The binder covers a mostly helical surface of a tetratricopeptide repeat protein from Planctomycetota, where leucines and aromatic side chains lie alongside acidic residues. None of these binders has been made or tested: structures and binding effects alike are predictions.

Target: MPGASEARMTDTSKEHYLRGLALFGEQKHVEAIEEYRKALELEPDDADVLLALATAQMNAGLLDDAVTSGKRVVELDGDDPFGHTSLSMIYMRKGMIEEAEKEQATARMLSWKRELAQNPDAPPPSGAIDVVQ

Starting minibinder: MRRLRERLREIIRKLIVAIARGEKPDRKMGRYAFYIDSRLSDDPDLSGLRALVILALNVIRRFSDSLDPEAFEEIESELEELLEEVEEEEE

Each mutant is built on and compared with the reference, the best design so far. Replacements are always in the binder.

## Positions 13 and 39

Q: What does Arg13Lys + Arg39Tyr do?

A: Predicted affinity is much lower, with no reliable placement of the binder. In the reference, Arg13 hydrogen-bonds to target Gln27 and Arg39 rests on target Met89. Either replacement could be responsible.

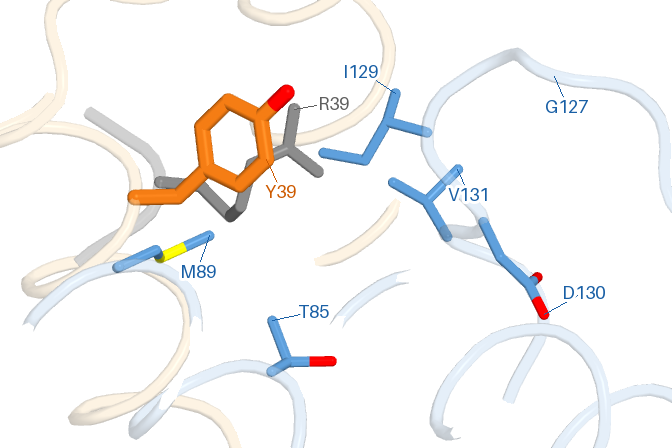
Arg39Tyr near target Thr85, Met89 and Ile129, with the old side chain gray, the new one orange and target residues blue. Each close-up shows one of several predicted models, with close polar atoms joined by dashes; the text follows the consensus of the predictions, so the two can differ.

## Positions 38 and 55

Q: How does Ser38Arg + Leu55Trp fare?

A: It has much lower predicted affinity and an uncertain binding mode. Ser38 only grazes target Thr55, Met58 and Met89, so arginine may crowd them. Binder Leu55 makes no stable target contact, and tryptophan's share is unknown.

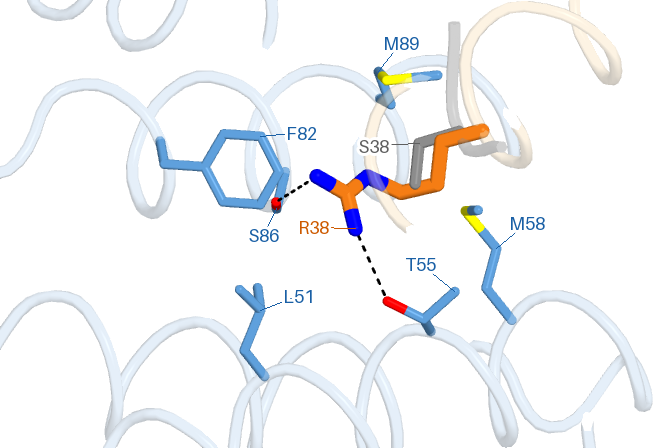
Ser38Arg near target Thr55, Met58 and Met89.

## Positions 21 and 32

Q: What follows from Arg21Leu + Tyr32Glu?

A: Predicted affinity falls sharply, and no dependable complex emerges. Leucine cannot keep Arg21's salt bridge to target Glu26, while glutamate puts a charge where Tyr32 meets target Phe82. Both may matter.

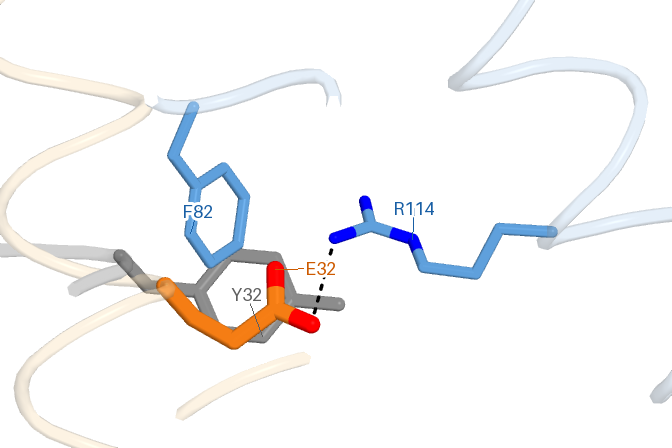
Tyr32Glu with target Phe82 and Arg114.

## Positions 34 and 39

Q: What about Phe34Tyr + Arg39Lys?

A: Predicted affinity is far lower, and the binder's position becomes doubtful. Phe34 sits against target Leu21, Phe24, Ala52 and Thr55, a largely nonpolar patch that may not accept a hydroxyl. Lysine could also disturb the contact with target Met89.

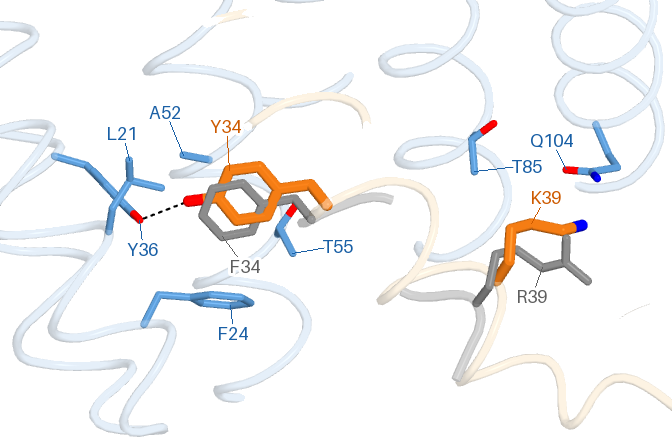
Phe34Tyr + Arg39Lys with target residues including Leu21, Phe24 and Thr85.

## Positions 34 and 55

Q: How does Phe34Leu + Leu55Phe compare?

A: Predicted affinity is much higher, and this mutant becomes the reference. Leu34 keeps the same target neighbors as phenylalanine, perhaps fitting them more comfortably. Binder Phe55 has no stable target contact, and Arg31 loses its salt bridge to target Asp77. The contacts do not explain the gain or apportion it.

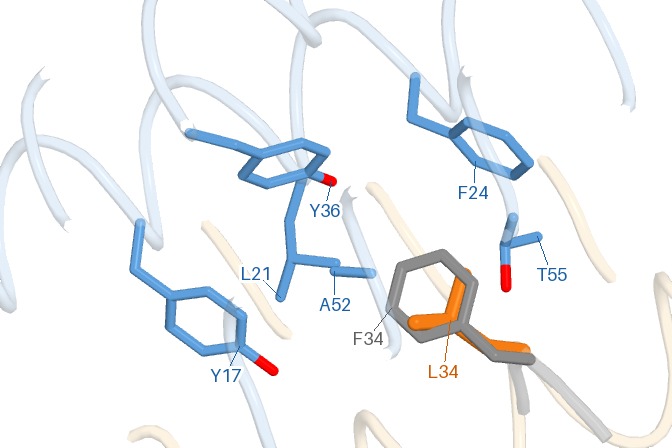
Phe34Leu among target Leu21, Phe24, Ala52 and Thr55.

## Positions 34 and 38

Q: What happens with Leu34Ser + Ser38His?

A: Predicted affinity drops steeply, leaving no trustworthy pose. Serine offers little to cover the target patch around Leu21 and Phe24, and histidine adds a ring where Ser38 meets target Met89. Either could spoil the fit.

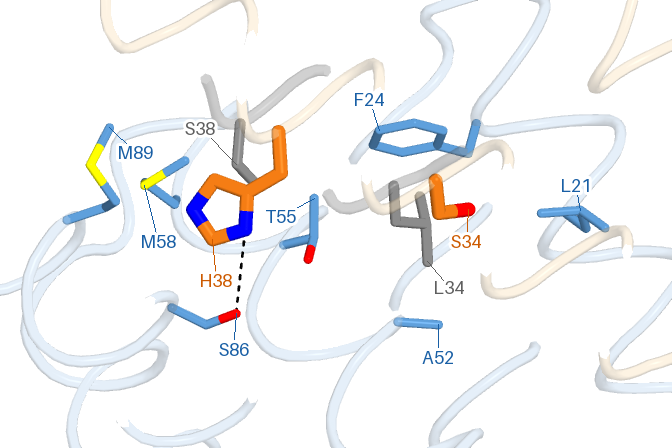
Leu34Ser + Ser38His near target Leu21, Phe24 and Met89.

## Positions 16 and 34

Q: And Ile16Gly + Leu34Asp?

A: This mutant has far lower predicted affinity and cannot be placed reliably. Ile16 and Leu34 both touch target Leu21 and Phe24. Removing one side chain and charging the other probably strips away this shared hydrophobic packing.

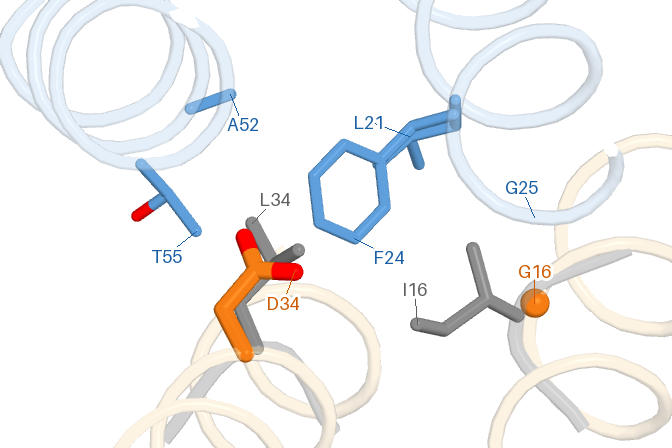
Ile16Gly + Leu34Asp laid onto the reference pose, near target Leu21 and Phe24.

## Positions 16 and 17

Q: What is the effect of Ile16Met + Val17Thr?

A: Predicted affinity is lower. Met16 still reaches target Leu21, Phe24 and Gly25, but Thr17 loses valine's hold on Gly25. Binder Ile19 gains contact with Leu21 as Ala20 loses it, and salt bridges to target Glu26 and Asp48 disappear, suggesting a subtly altered fit.

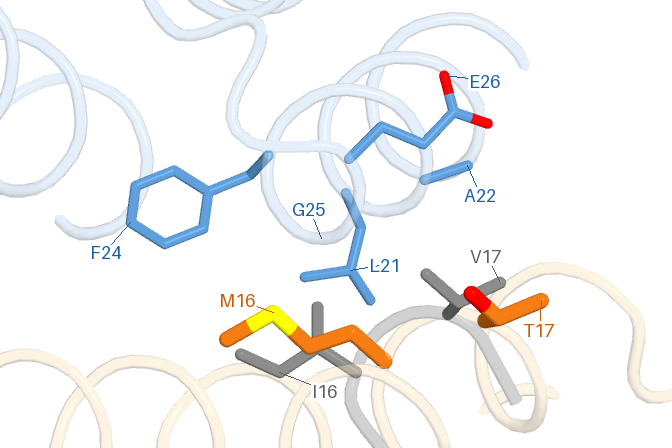
Ile16Met + Val17Thr beside target Leu21, Phe24 and Gly25.

## Positions 13 and 32

Q: Where does Arg13His + Tyr32Phe land?

A: Predicted affinity is about the same, so the reference stays. Histidine preserves the hydrogen bond to target Gln27, and phenylalanine still lies against target Phe82. Tyrosine's hydroxyl seems dispensable here.

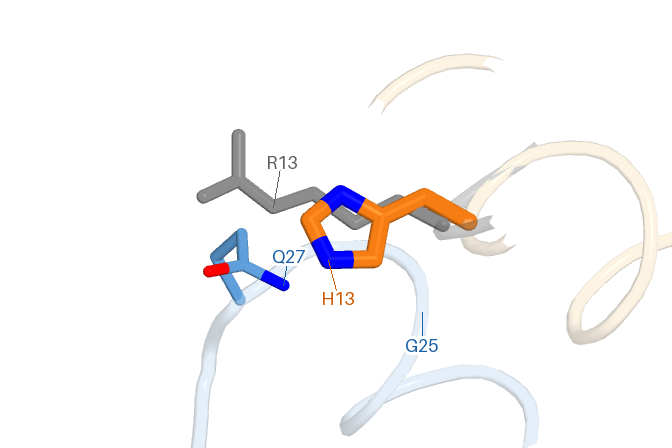
Arg13His beside target Gly25 and Gln27.

## Positions 20 and 30

Q: What comes of Ala20Phe + Gly30Ala?

A: The result is much lower predicted affinity, without a credible pose. Ala20 nestles against target Leu21 and Ala22, while Gly30 brushes target Tyr17. Added bulk at either position may hold the helices apart.

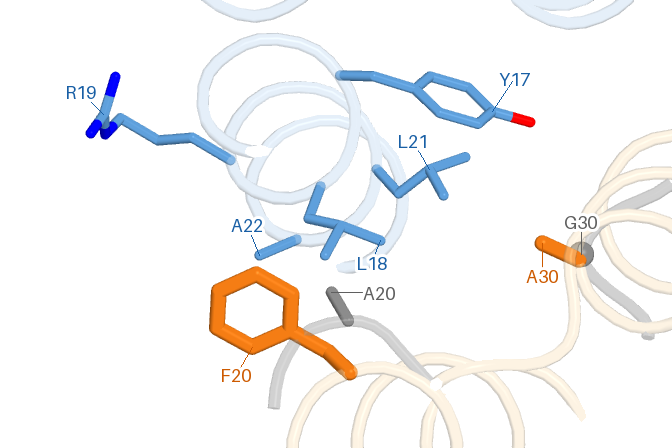
Ala20Phe + Gly30Ala near target Tyr17, Leu21 and Ala22.

## Positions 17 and 27

Q: How does Val17Thr + Arg27Gln perform?

A: Predicted affinity is essentially unchanged, and neither replacement is kept. Gln27 trades arginine's salt bridges with target Asp46 and Asp48 for hydrogen bonds, while Thr17 only skims the target. This hints that Ile16Met drove the earlier loss with Val17Thr, though neither is tested alone.

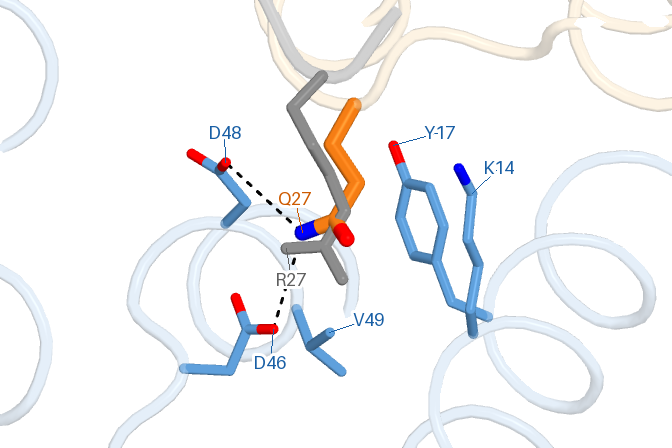
Arg27Gln near target Tyr17, Asp46 and Asp48.

## Positions 16 and 30

Q: What does Ile16Leu + Gly30Val bring?

A: It lowers predicted affinity. Leu16 retains target Phe24 but loses Leu21 and Gly25, while Val30 now presses on Leu21. The binder shifts, breaking salt bridges to target Asp46 and Asp48. Valine's bulk or leucine's different branching may displace it.

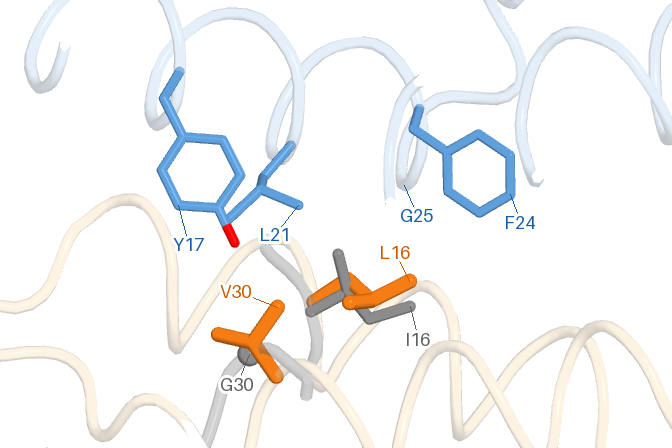
Ile16Leu + Gly30Val with target Tyr17, Leu21, Phe24 and Gly25.

## Position 38

Q: What does Ser38Asn do alone?

A: Predicted affinity holds level, and serine stays. Asparagine exchanges contact with target Met89 for packing on Met58 and hydrogen bonds to Thr55 and Ser86. The cost of shedding water may offset those bonds.

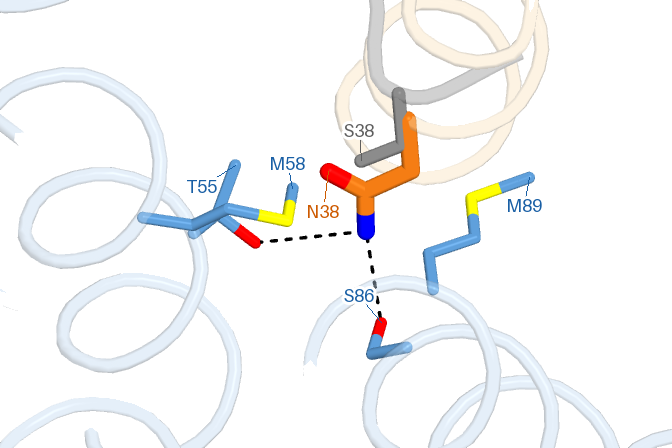
Ser38Asn among target Thr55, Met58, Ser86 and Met89.

## Position 20

Q: How does Ala20Arg turn out?

A: Predicted affinity is much lower, and no convincing arrangement remains. This single replacement, consistent with the Ala20Phe mutant, suggests little room against target Leu21 and Ala22.

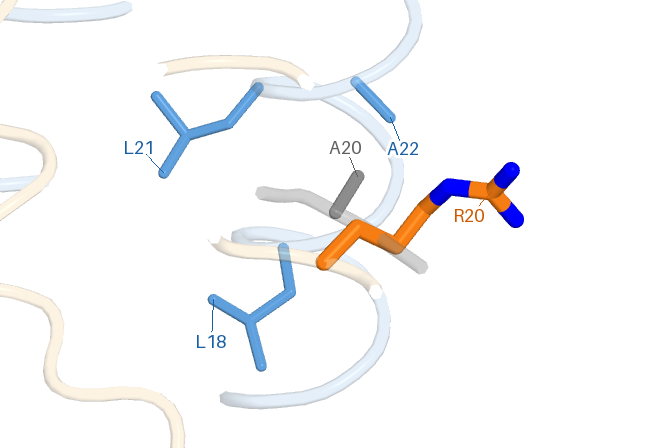
Ala20Arg beside target Leu18, Leu21 and Ala22.

## Positions 27 and 42

Q: What results from Arg27Glu + Asp42Ser?

A: Predicted affinity barely moves, and the reference stands. Glu27 keeps touching target Tyr17 but brings like charge close to Asp46 and Asp48, while Ser42 settles against target Met89. Arg27's salt bridges may contribute little, or serine may compensate.

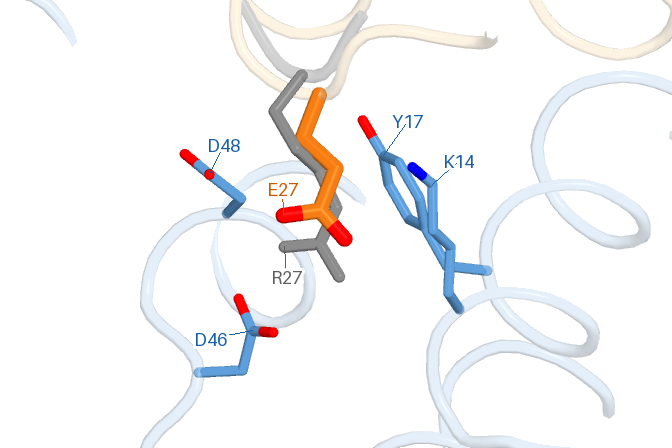
Arg27Glu near target Tyr17, Asp46 and Asp48.

## Positions 25 and 31

Q: What about Pro25Phe + Arg31Lys?

A: Predicted affinity is higher, making this the new reference. In the binder's loop, Pro25 touches target Leu18, whereas Phe25 also spreads over Lys14, Tyr17 and Leu21. Lys31 retains target Leu51, Phe82 and the Asp80 salt bridge, but loses the one to Asp48. Broader hydrophobic coverage is a plausible cause, though it is not isolated.

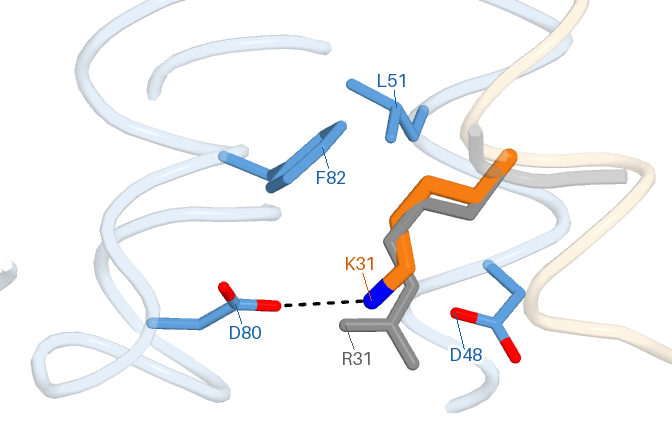
Arg31Lys with target Asp48, Leu51, Asp80 and Phe82.

## Positions 17 and 51

Q: How does Val17Ile + Ala51Leu compare?

A: Predicted affinity is similar, so neither is carried forward. Ile17 meets target Gly25 just as valine does. Ala51 only brushes target Ile129, and its leucine replacement finds no lasting partner.

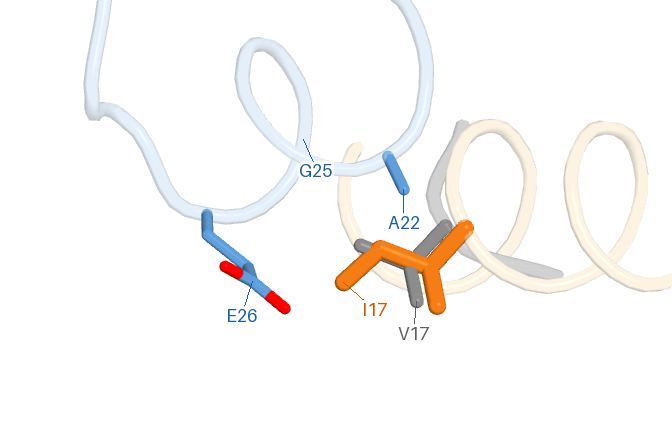
Val17Ile near target Ala22, Gly25 and Glu26.

## Position 13

Q: What happens with Arg13Gly?

A: Predicted affinity rises, and the replacement is kept. Glycine gives up the hydrogen bond to target Gln27. Elsewhere, binder Tyr32 gains a hydrogen bond to the backbone of target Gln133, while Phe55 and Arg62 meet target Asp130 and Val132, respectively. These distant contacts may help, but how glycine promotes them is unclear.

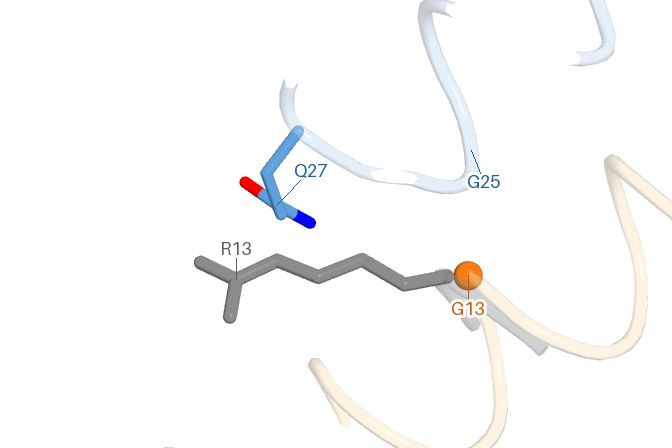
Arg13Gly beside target Gly25 and Gln27.

## The resulting design

The best design carries Arg13Gly + Pro25Phe + Arg31Lys + Phe34Leu + Leu55Phe. Its modelled interface is confident, and its predicted affinity is much higher than the starting binder's.

Final sequence: MRRLRERLREIIGKLIVAIARGEKFDRKMGKYALYIDSRLSDDPDLSGLRALVIFALNVIRRFSDSLDPEAFEEIESELEELLEEVEEEEE

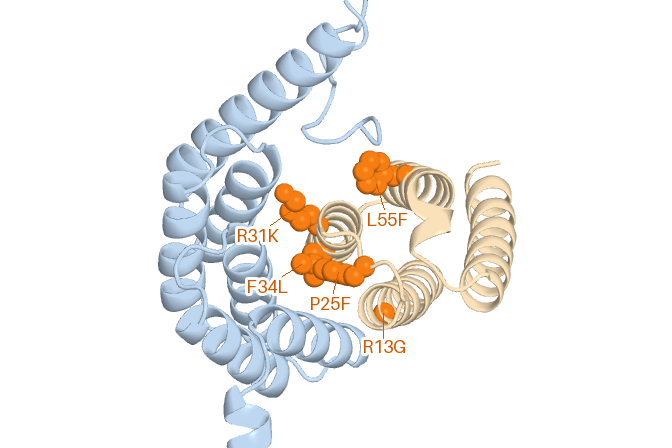
The final complex, with the target pale blue, the binder pale orange and side chains that differ from the start as orange spheres.

## What this target wants

The predictions favor hydrophobic coverage around target Leu21 and Phe24, supplied by binder Ile16, Leu34 and the loop's Phe25, with a small Ala20 and probably Gly30 allowing close approach. Aromatic side chains at binder positions 32 and 35 cover target Phe82, and Phe55 lies along the target's tail in the final model, although its own contribution is not isolated.

Binder Arg21 and Lys31 pair with target Glu26 and Asp80. Positive charge appears optional at position 27, position 17 tolerates threonine or isoleucine, and glycine is favored over arginine at 13.

The predictions argue most directly against a large side chain at binder position 20. Paired replacements also caution against polar groups at 34, negative charge at 32, bulk at 30, anything much larger than asparagine at 38, and replacing Ile16 or Arg39.